# Fitting an antibody to the surface of a bacterial toxin

The binder, an antibody Fv, covers a patch on a bacterial toxin formed by the N-terminal segment and a pair of strands joined by a short turn. Exposed hydrophobic side chains lie there among charged ones. All the complexes here are models, and the binding outcomes are computed from them, not measured.

Target sequence: MHEWDYAFDPNKNAWLIRERGVSFEQIIALIEDGYLIQVLEHHDRKRYPNQLLYEVDVNGYVYVVPVVRVDQTLFLKTIYPSRKATRNRMKGRTS

Starting design: VH: EVQLQQSGAELVKAGASVKLSCPASGLNTDSVLAHWVKQRPEQGLEWIGRIIVSLGKTKFDPKFQGKATITADTSSNTAYLQLSSLTSEDTAVYYCARTFLDGRTYWGQGTTLTVSS VL: DIQMTQSSSSFSVSLGDRVTITCKATEDLGDWLAWYQQKPGSAPRLLISGSSSKQTGVPSRFSGSGSGKDYTLSITSLQTEDVATYYCQQEYSSALTFGGGTKLEIK

Predicted structure:
Amino acid sequence: MHEWDYAFDPNKNAWLIRERGVSFEQIIALIEDGYLIQVLEHHDRKRYPNQLLYEVDVNGYVYVVPVVRVDQTLFLKTIYPSRKATRNRMKGRTS
Amino acid sequence: EVQLQQSGAELVKAGASVKLSCPASGLNTDSVLAHWVKQRPEQGLEWIGRIIVSLGKTKFDPKFQGKATITADTSSNTAYLQLSSLTSEDTAVYYCARTFLDGRTYWGQGTTLTVSS
Amino acid sequence: DIQMTQSSSSFSVSLGDRVTITCKATEDLGDWLAWYQQKPGSAPRLLISGSSSKQTGVPSRFSGSGSGKDYTLSITSLQTEDVATYYCQQEYSSALTFGGGTKLEIK
């Protein structure tokens, strides 16, 4: 069965826990539990074909996770909340 | 063209262990994966395993579980392959291949291991 | 576990020949397949990834094709420098599995 491997920088993870109250482990668990809302490709696909944005539902709020794909490993770069993506999801749910 | 400089040739007695190294110093700190590949004389390429260098997480081909250990030192940007209980079947060239965040993979020149009785 | 088979271990070829090397997987790879070239004494060189995407510097005479479980590397006009061993390698799972290799030898 095909499954992704996940990778991240442990120092960045510690920073995210301290400064934003979120972790890469939390994000990975949410993705695997079906809380991945959508995957967006980089606007400059010619230059950055392996870069993606994951939008993840974290307790009703949308967080954006920049991801780099390397072989069958997804490297998670950071995690930030998005007011815009949260609003857009609420619109899509009512339409 | 970039080629990784693996550690030099080894001559080791059967029953012993050996540790091979694959530094990527000077390239960058964006290394994601390190793979090790075995090639016996006049034979094909065999994937041994890989490590996710930032997390220390490994996966191995079942044939090499118990034989091979893969580690990485992020401070020196070096990946290692350790082989235990060496036999003549371990005589081979061992390649490392390192994959970076830009998606590119760079290969080492190979390290020749000769196991003597 | 995914296994890769290259049915021919060697081909006797002449310069200028069209050469076709095949590779079969035990599972559908979804085009996640690479081709490597290896000359004696040298590390493998990646030629093609994603079944058909040529790497920078790979001559136009090389092409990759196929889908599902069956993949092909073609050389349309063999040159002296193309005499080597060619390996397919599946990119579908986290385990990188190689085929047994196909060696080209000049008649």
């Amino acid at each position: 069965m095909h499954e992704w491997d996940y990778a991240f920088d442990p120092n960045k993870n510690a920073w995210l826990i301290r400064e934003r109250g979120v972790s890469f482990e939390q994000i990975i668990a949410l993705i695997e539990d079906g809380y991945l809302i959508q995957v967006l490709e980089h606007h400059d696909r010619k230059r950055y074909p392996n870069q993606l944005l994951y939008e993840v539902d974290v307790n009703g709020y949308v967080y954006v996770v920049p991801v780099v794909r390397v072989d069958q490993t997804l490297f998670l770069k950071t995690i930030y909340p998005s007011r815009k993506a949260t609003r857009n999801r609420m619109k899509g749910r009512t339409s | 063209e970039v080629q990784l400089q693996q550690s030099g040739a080894e001559l080791v007695k059967a029953g012993a262990s050996v540790k091979l190294s694959c530094p990527a110093s000077g390239l960058n700190t964006d290394s994601v994966l390190a793979h090790w590949v075995k090639q016996r004389p006049e034979q094909g390429l065999e994937w041994i395993g890989r490590i996710i260098v930032s997390l220390g997480k490994t996966k191995f081909d079942p044939k090499f579980q118990g034989k091979a250990t893969i580690t990485a030192d992020t401070s020196s940007n070096t990946a290692y392959l350790q082989l235990s209980s060496l036999t003549s079947e371990d005589t081979a060239v061992y390649y490392c291949a390192r994959t970076f965040l830009d998606g590119r993979t760079y290969w080492g020149q190979g390290t020749t291991l000769t196991v003597s009785s | 576990d995914i296994q890769m088979t290259q049915s021919s271990s060697s081909f006797s070829v002449s310069l200028g020949d069209r050469v076709t090397i095949t590779c079969k997987a035990t599972e559908d790879l979804g085009d996640w397949l690479a081709w490597y070239q290896q000359k004696p004494g040298s590390a493998p060189r990646l030629l093609i990834s994603g079944s058909s995407s040529k790497q920078t510097g790979v001559p136009s005479r090389f092409s990759g094709s196929g889908s599902g479980k069956d993949y092909t590397l073609s050389i349309t006009s063999l040159q002296t420098e193309d005499v080597a061993t060619y390996y397919c390698q599946q990119e579908y799972s986290s385990a990188l599995t190689f085929g047994g290799g196909t060696k080209l030898e000049i008649k």

Numbering is sequential along each chain. Binder residues are marked heavy or light, and unmarked residues belong to the target. Each mutant is built on and compared with the reference, the best design so far.

At the start, heavy Val32, Leu33, Thr99 and Leu101 cover the patch formed by Val68, Val70 and Phe75. In CDR-H2, heavy Ile52, Ser54 and Leu55 meet Ala7 and Phe8, while heavy Arg50 and Lys59 pair with Asp5. Light Trp32 rests on Arg69, light Glu91 meets Gln72, and light Tyr92 meets His2.

## The heavy loops over Val70 and Phe75

Keep, cut or indifferent: what is your call on heavy L33F/F100Y with light S93F/S94N?

Prediction: Cut; binding worsens greatly. Heavy Leu33 in CDR-H1 lies against Val70 and Asp71, while the other positions only graze the target. The added aromatic bulk may crowd the turn, but the mutant has no reliable pose in which to check this.

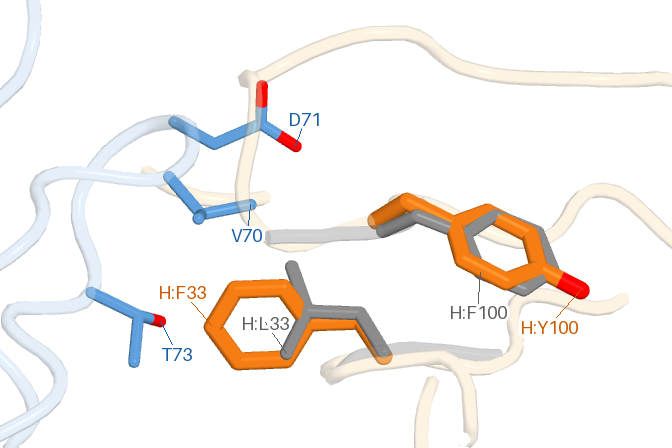
Heavy L33F/F100Y overlaid on the reference pose near Val70, Asp71 and Thr73, with old side chains gray, new ones orange and target residues blue. Throughout, dashed lines are the polar contacts of just the one model drawn; some don't hold up in repeat predictions, and the text doesn't count them.

Does heavy L33F/L55T/L101Y with light S93I damage the interface?

Prediction: Yes, binding likely suffers badly. Besides heavy Leu33, this changes heavy Leu55 on Ala7 and Phe8, and heavy Leu101 on Val68 and Phe75. Reshaping these hydrophobic contacts together may be too much, though the model settles on no placement that would show why.

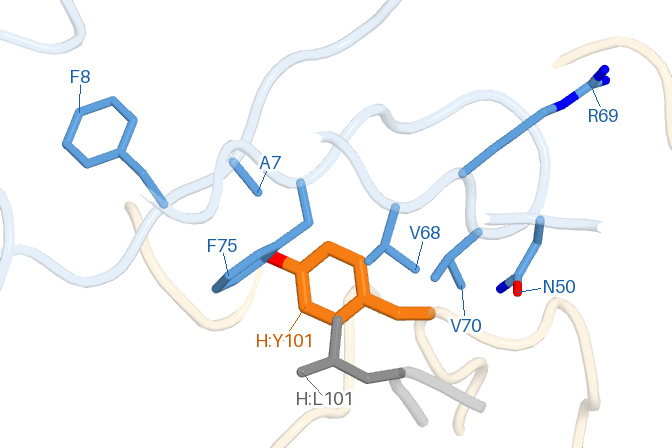
Heavy L101Y overlaid on the reference pose, with Val68, Val70 and Phe75 among the target residues.

Is heavy V32I/L101Q/D102E a gain or a loss for binding?

Prediction: Seemingly a loss. Heavy Ile32 trades Val70 for Val68, and heavy Gln101 keeps Phe75 but leaves Val68. CDR-H3 gains hydrogen bonds to Asn50 and Lys46, while heavy Leu33 slips off Asp71 and heavy Leu55 off Phe8. The new polar contacts apparently do not repay the lost packing.

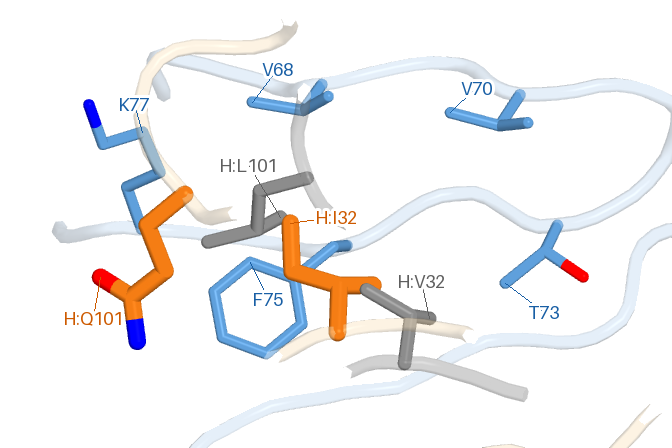
Heavy V32I/L101Q beside Val68, Val70, Phe75 and Lys77.

## The flanks at Phe8 and Arg69

Does binding get worse or better with heavy S54T/D102L and light W32M/S93A?

Prediction: Much worse, most likely. In the reference, heavy Ser54 hydrogen-bonds to the Phe8 backbone and light Trp32 lays its ring on Arg69. Threonine keeps a hydroxyl but adds a branch, and methionine lacks the flat face. No dependable complex emerges, so the cause stays open.

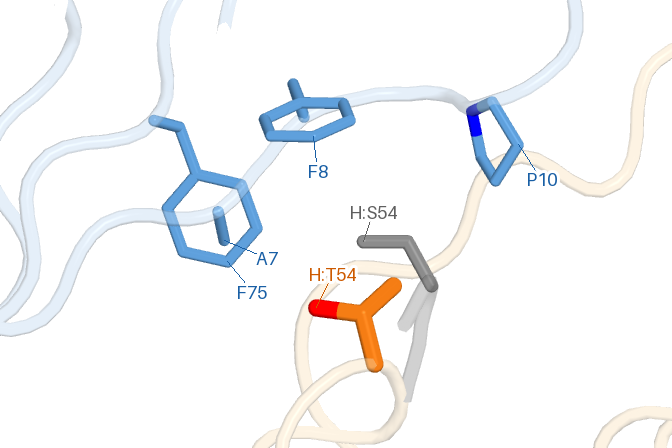
Heavy S54T near Ala7, Phe8 and Pro10.

Assume heavy I52L/L101V and light W32A/Y92L are introduced. Is binding predicted to drop?

Prediction: Yes, steeply. The original side chains pack on Ala7, on Val68 and Phe75, on Arg69 and on His2, respectively. Most of the replacements are smaller, which may strip away contact surface without offering a new attraction. The pose is too uncertain to confirm it.

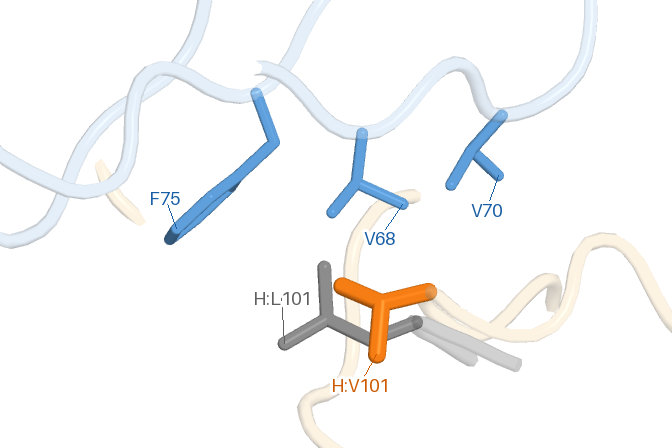
Heavy L101V overlaid on the reference pose beside Val68, Val70 and Phe75.

Will the target be bound less tightly after heavy V32I/I52F/T99L/D102N?

Prediction: Yes, far less tightly. Heavy Val32 and Thr99 already touch Val70, and heavy Ile52 touches Ala7. Enlarging them all could overfill the interface, although the mutant gives no trustworthy geometry.

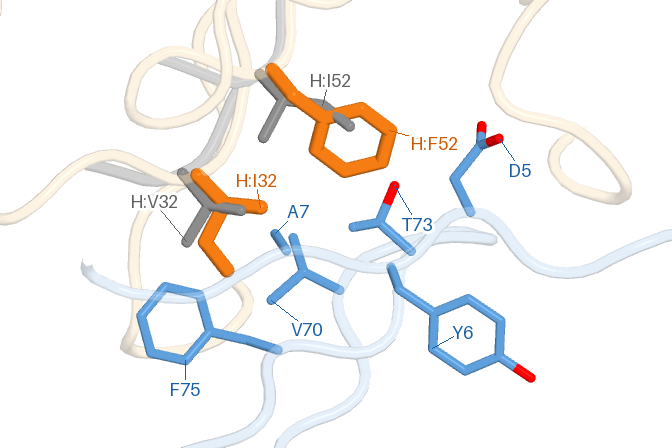
Heavy V32I/I52F overlaid on the reference pose near Ala7, Val70 and Phe75.

What is your call on heavy L33F/R50Y with light W32T: keep, cut or indifferent?

Prediction: Cut; binding worsens sharply. Tyrosine cannot reproduce heavy Arg50's salt bridge with Asp5, and threonine offers Arg69 neither a ring nor a charge. Either could matter, as could heavy Phe33, and no credible pose is available to separate them.

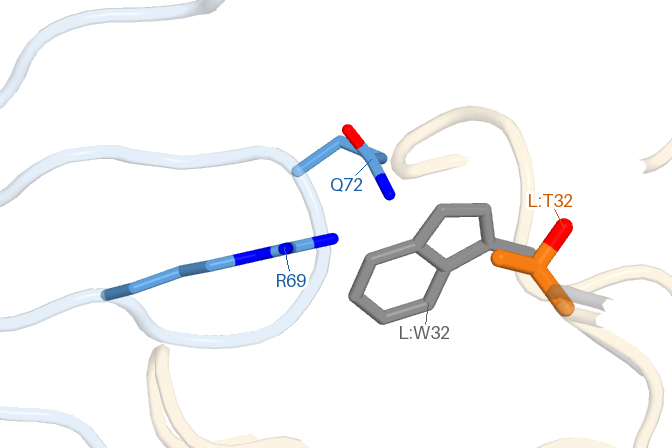
Light W32T overlaid on the reference pose beside Arg69 and Gln72.

Would heavy L55N/T99S/F100K with light G30S harm the interface?

Prediction: Yes, binding likely suffers. Heavy Asn55 gives up leucine's packing on Ala7 and Phe8 and only brushes Tyr6. Heavy Ser99 exchanges packing on Val70 for a hydrogen bond to Asp71, while the other replacements change little. Losing hydrophobic cover is a plausible cost.

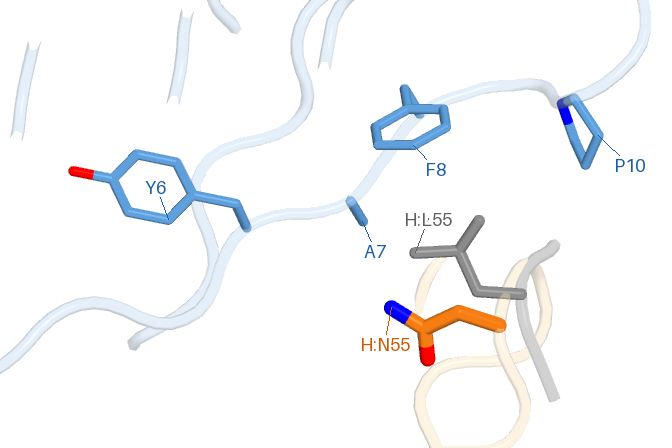
Heavy L55N near Tyr6, Ala7, Phe8 and Pro10.

## The strands and their turn

In your view, is heavy L101E with light W32D/E91T/A95I a gain or a loss?

Prediction: Seemingly a gain. Heavy Glu101 still packs on Phe75, and adds a salt bridge with Lys77 and a backbone hydrogen bond to Asn50. Light Asp32 replaces ring packing with a salt bridge to Arg69. Light Thr91 loses the backbone hydrogen bond to Gln72, and light Ile95 makes no steady contact.

Matching the target's positive charges probably helps, though no replacement is tested alone. All four carry forward into the new reference.

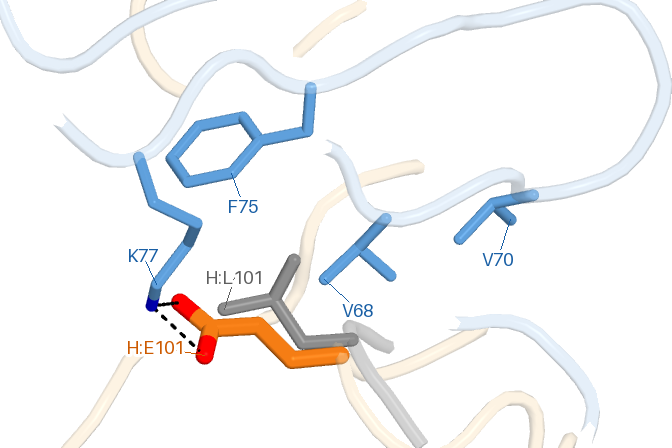
Heavy L101E beside Val68, Val70, Phe75 and Lys77.

Is binding worse or better with heavy L33N/K57W/T99M and light T91D?

Prediction: Far worse, most likely. Heavy Leu33, which now packs on Val70 and Thr73, turns polar, and heavy Thr99 grows longer beside Val70. Light Asp91 could also bring a negative charge near Asp71. These remain guesses, because the mutant cannot be placed with confidence.

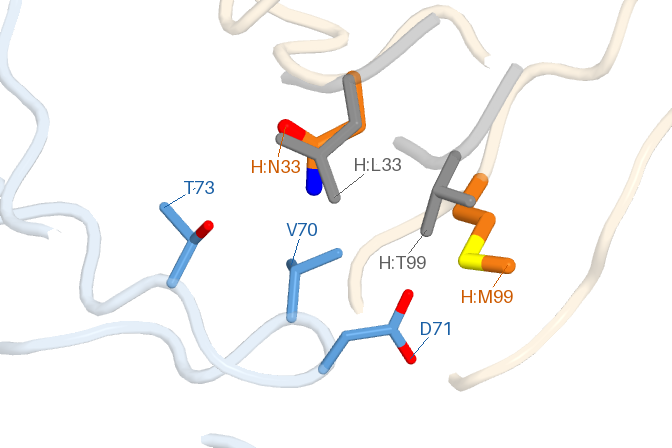
Heavy L33N/T99M overlaid on the reference pose near Val70, Asp71 and Thr73.

Suppose heavy V32P/L33I/D102Y and light Y92H go in. Is binding expected to fall?

Prediction: Yes, it falls. Heavy Pro32 loses valine's hold on Val70 and Phe75. Heavy Ile33 covers both, heavy Tyr102 packs on Asn50, and light His92 stays on His2. The vacancy at heavy position 32 may matter, but with contacts also gained elsewhere, the loss is not clearly explained.

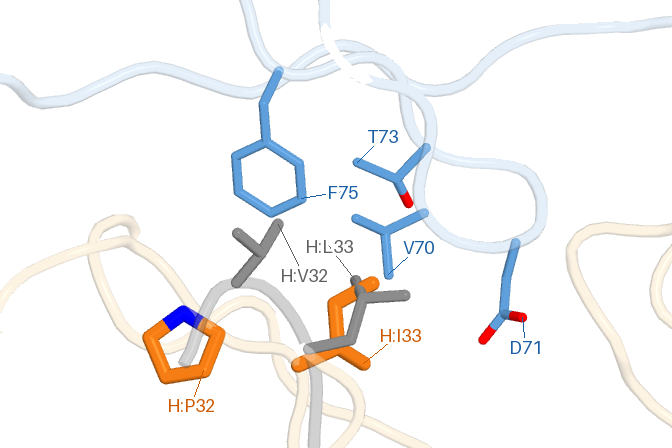
Heavy V32P/L33I near Val70, Asp71, Thr73 and Phe75.

Is the target held less tightly after heavy L33F/K59R/D102S with light D32S?

Prediction: Yes, less tightly. Heavy Phe33 fits here, against Val70, Asp71 and Thr73, so the ring alone need not prevent docking. Heavy Arg59 preserves the pairing with Asp5. Light Ser32, however, gives up the Arg69 salt bridge, a likely cost alongside the packing lost by heavy Ile52 and Thr99.

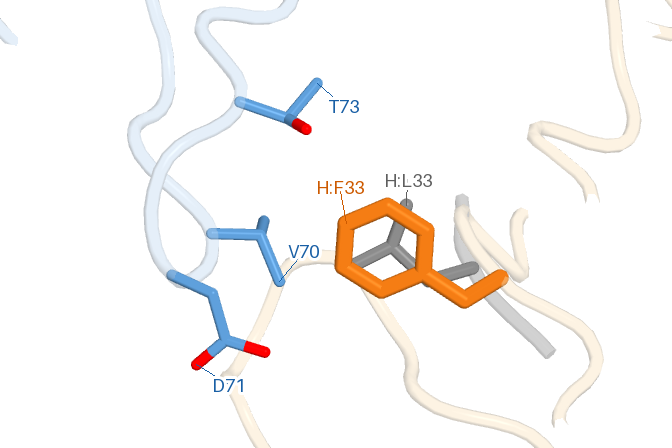
Heavy L33F against Val70, Asp71 and Thr73.

## CDR-H2 and the edge at Lys77

Give me a call on heavy S54L/L55N/E101S with light D32E: keep, cut or indifferent?

Prediction: Cut; binding worsens by a wide margin. Heavy Leu54 swaps its hydrogen bond to Phe8 for packing on Phe8 and Phe75. Heavy Asn55 leaves Ala7 and Phe8 to bond with the Tyr6 backbone, and heavy Ser101 loses Lys77 and Asn50. Light Glu32 still pairs with Arg69, so the heavy-chain changes are the likelier cause.

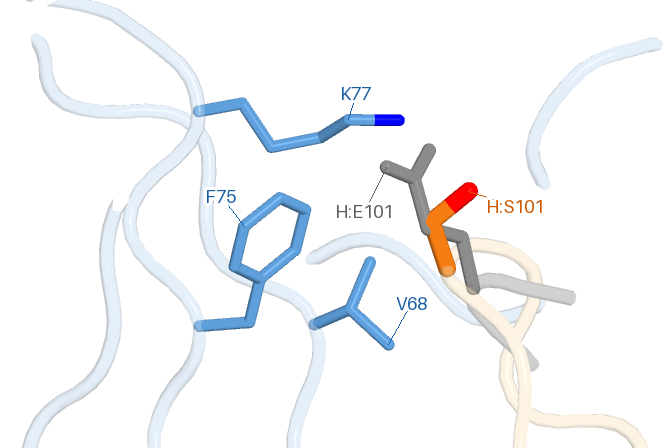
Heavy E101S beside Val68, Phe75 and Lys77.

Can you tell whether heavy S54K with light D32E/S94Q damages the interface?

Prediction: No, binding likely holds. Heavy Lys54 exchanges the Phe8 hydrogen bond for a salt bridge with Asp9, and light Glu32 retains Arg69. Light Gln94 reaches the backbone of Glu3 and Gln72, while heavy Lys59 lets go of Asp5. The trades appear to cancel, and the reference stays.

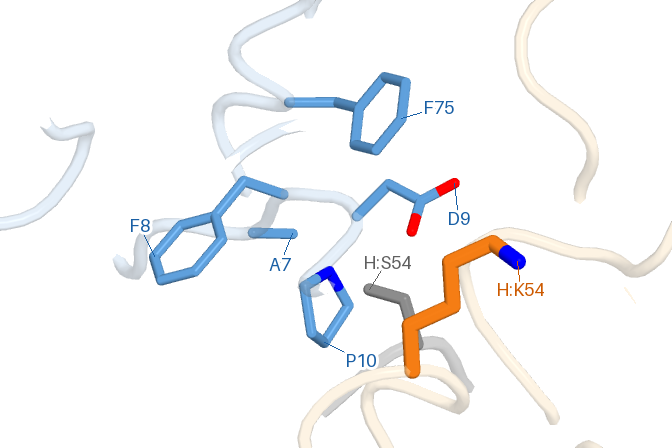
Heavy S54K near Phe8, Asp9 and Pro10.

Would you count heavy V32L/T99S/E101G as a gain or a loss?

Prediction: Seemingly neither; a wash. Heavy Leu32 packs on Val68 and Phe75, and heavy Ser99 stays on Val70. Heavy Gly101 loses Asn50, Phe75 and Lys77, but heavy Asp30 takes over the Lys77 salt bridge. This suggests that the lysine's partner can come from either loop. The reference is unchanged.

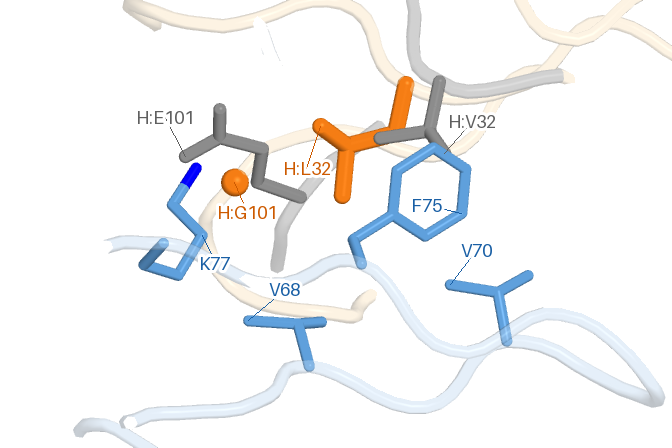
Heavy V32L/E101G near Val68, Val70, Phe75 and Lys77.

## The N-terminal segment and the rim

Does heavy S31P/D102S with light S94N make binding worse or better?

Prediction: Better, most likely. Light Asn94 in CDR-L3 hydrogen-bonds to the Glu3 backbone and packs on Gln72, where serine made only glancing contact. Heavy Pro31 has no steady contact but may stiffen CDR-H1, and heavy Ser102 still just skims Asn50. Heavy Leu33 and Ile52 gain Phe75, and heavy Lys57 relieves heavy Lys59 at Asp5.

Heavy D102S and light S94N each appear in an earlier losing mutant, so credit belongs to the combination. All three replacements enter the reference.

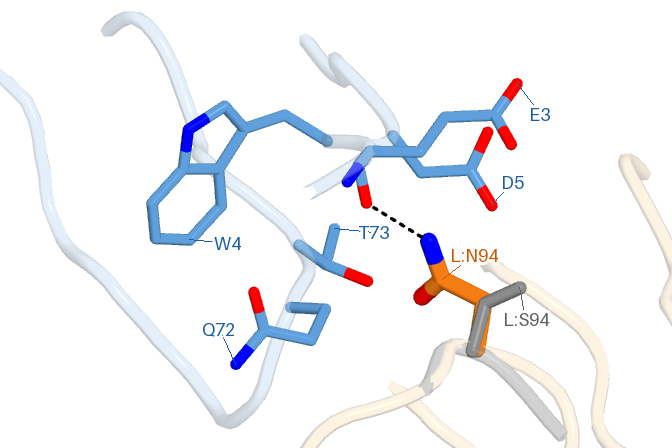
Light S94N near Glu3, Asp5 and Gln72.

Assume heavy V32N/L55N/F100L is introduced. Is a drop in binding predicted?

Prediction: Yes, a drop. Heavy Asn32 hardly reaches Phe75, and heavy Asn55 abandons the packing on Ala7, Phe8 and Pro10. Heavy Ile52 also loses Ala7, and heavy Ser54 its hydrogen bond to Phe8, while heavy Leu100 remains peripheral. Small polar amides seem poor substitutes on these hydrophobic surfaces.

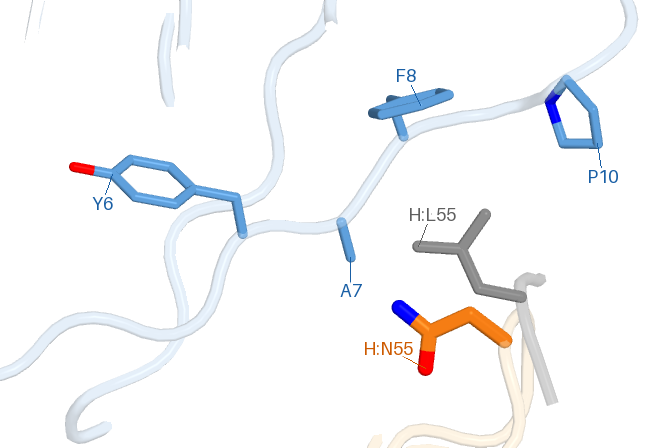
Heavy L55N beside Tyr6, Ala7, Phe8 and Pro10.

Will the target be bound less tightly after heavy F100V with light G30N/D31K?

Prediction: No, about as tightly. Heavy Val100 only grazes Val70, as phenylalanine does, and neither light-chain position contacts the target steadily. Light Tyr92 gains a hydrogen bond to His2, while light Asn94 loses its packing on Gln72. These rim positions seem tolerant, and the reference stays.

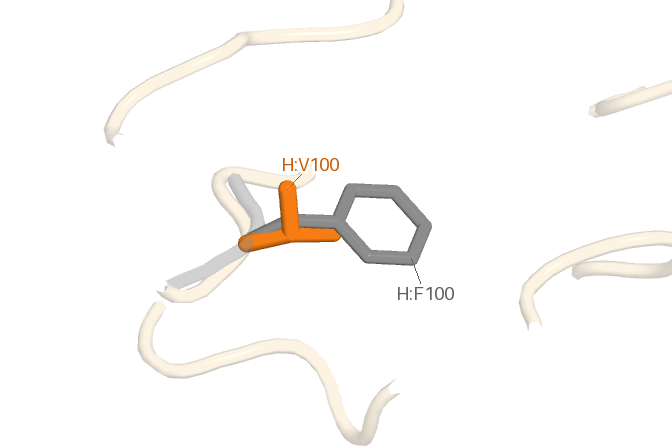
Heavy F100V, with no target residue close enough to draw.

## What this target wants from a binder

The best design carries heavy S31P/L101E/D102S and light W32D/E91T/S94N/A95I. It is predicted to bind far better than the start, with a confidently modeled interface.

Final design: VH: EVQLQQSGAELVKAGASVKLSCPASGLNTDPVLAHWVKQRPEQGLEWIGRIIVSLGKTKFDPKFQGKATITADTSSNTAYLQLSSLTSEDTAVYYCARTFESGRTYWGQGTTLTVSS VL: DIQMTQSSSSFSVSLGDRVTITCKATEDLGDDLAWYQQKPGSAPRLLISGSSSKQTGVPSRFSGSGSGKDYTLSITSLQTEDVATYYCQQTYSNILTFGGGTKLEIK

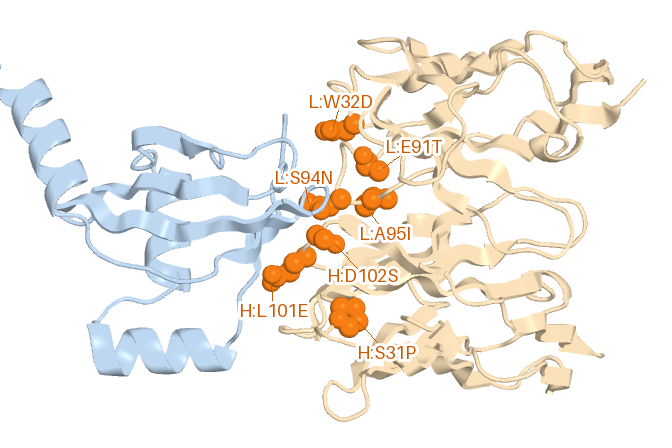
The whole final complex, with the target pale blue, the binder pale orange and side chains that differ from the start as orange spheres.

The predictions favor a hydrophobic center with matched charges around it. Aliphatic side chains at heavy 32, 33 and 52 cover Val70, Phe75 and Ala7, and heavy Leu55 covers Ala7, Phe8 and Pro10. Every mutant that replaces this leucine with a polar residue fares worse, though always with other changes present.

Around that center, the models favor an acid at light 32 for Arg69 and an acidic partner for Lys77, here heavy Glu101. Asp5 takes basic partners, here heavy Arg50 and Lys57. Heavy Ser54 and light Asn94 supply hydrogen bonds to the backbone of the N-terminal segment, and light Tyr92 packs on His2.

The predictions discourage asparagine at heavy 32, 33 or 55, leaving Arg69 or Lys77 unpaired, and enlarging several central side chains at once. Heavy 100 and light 30 and 31 appear to leave room for variation.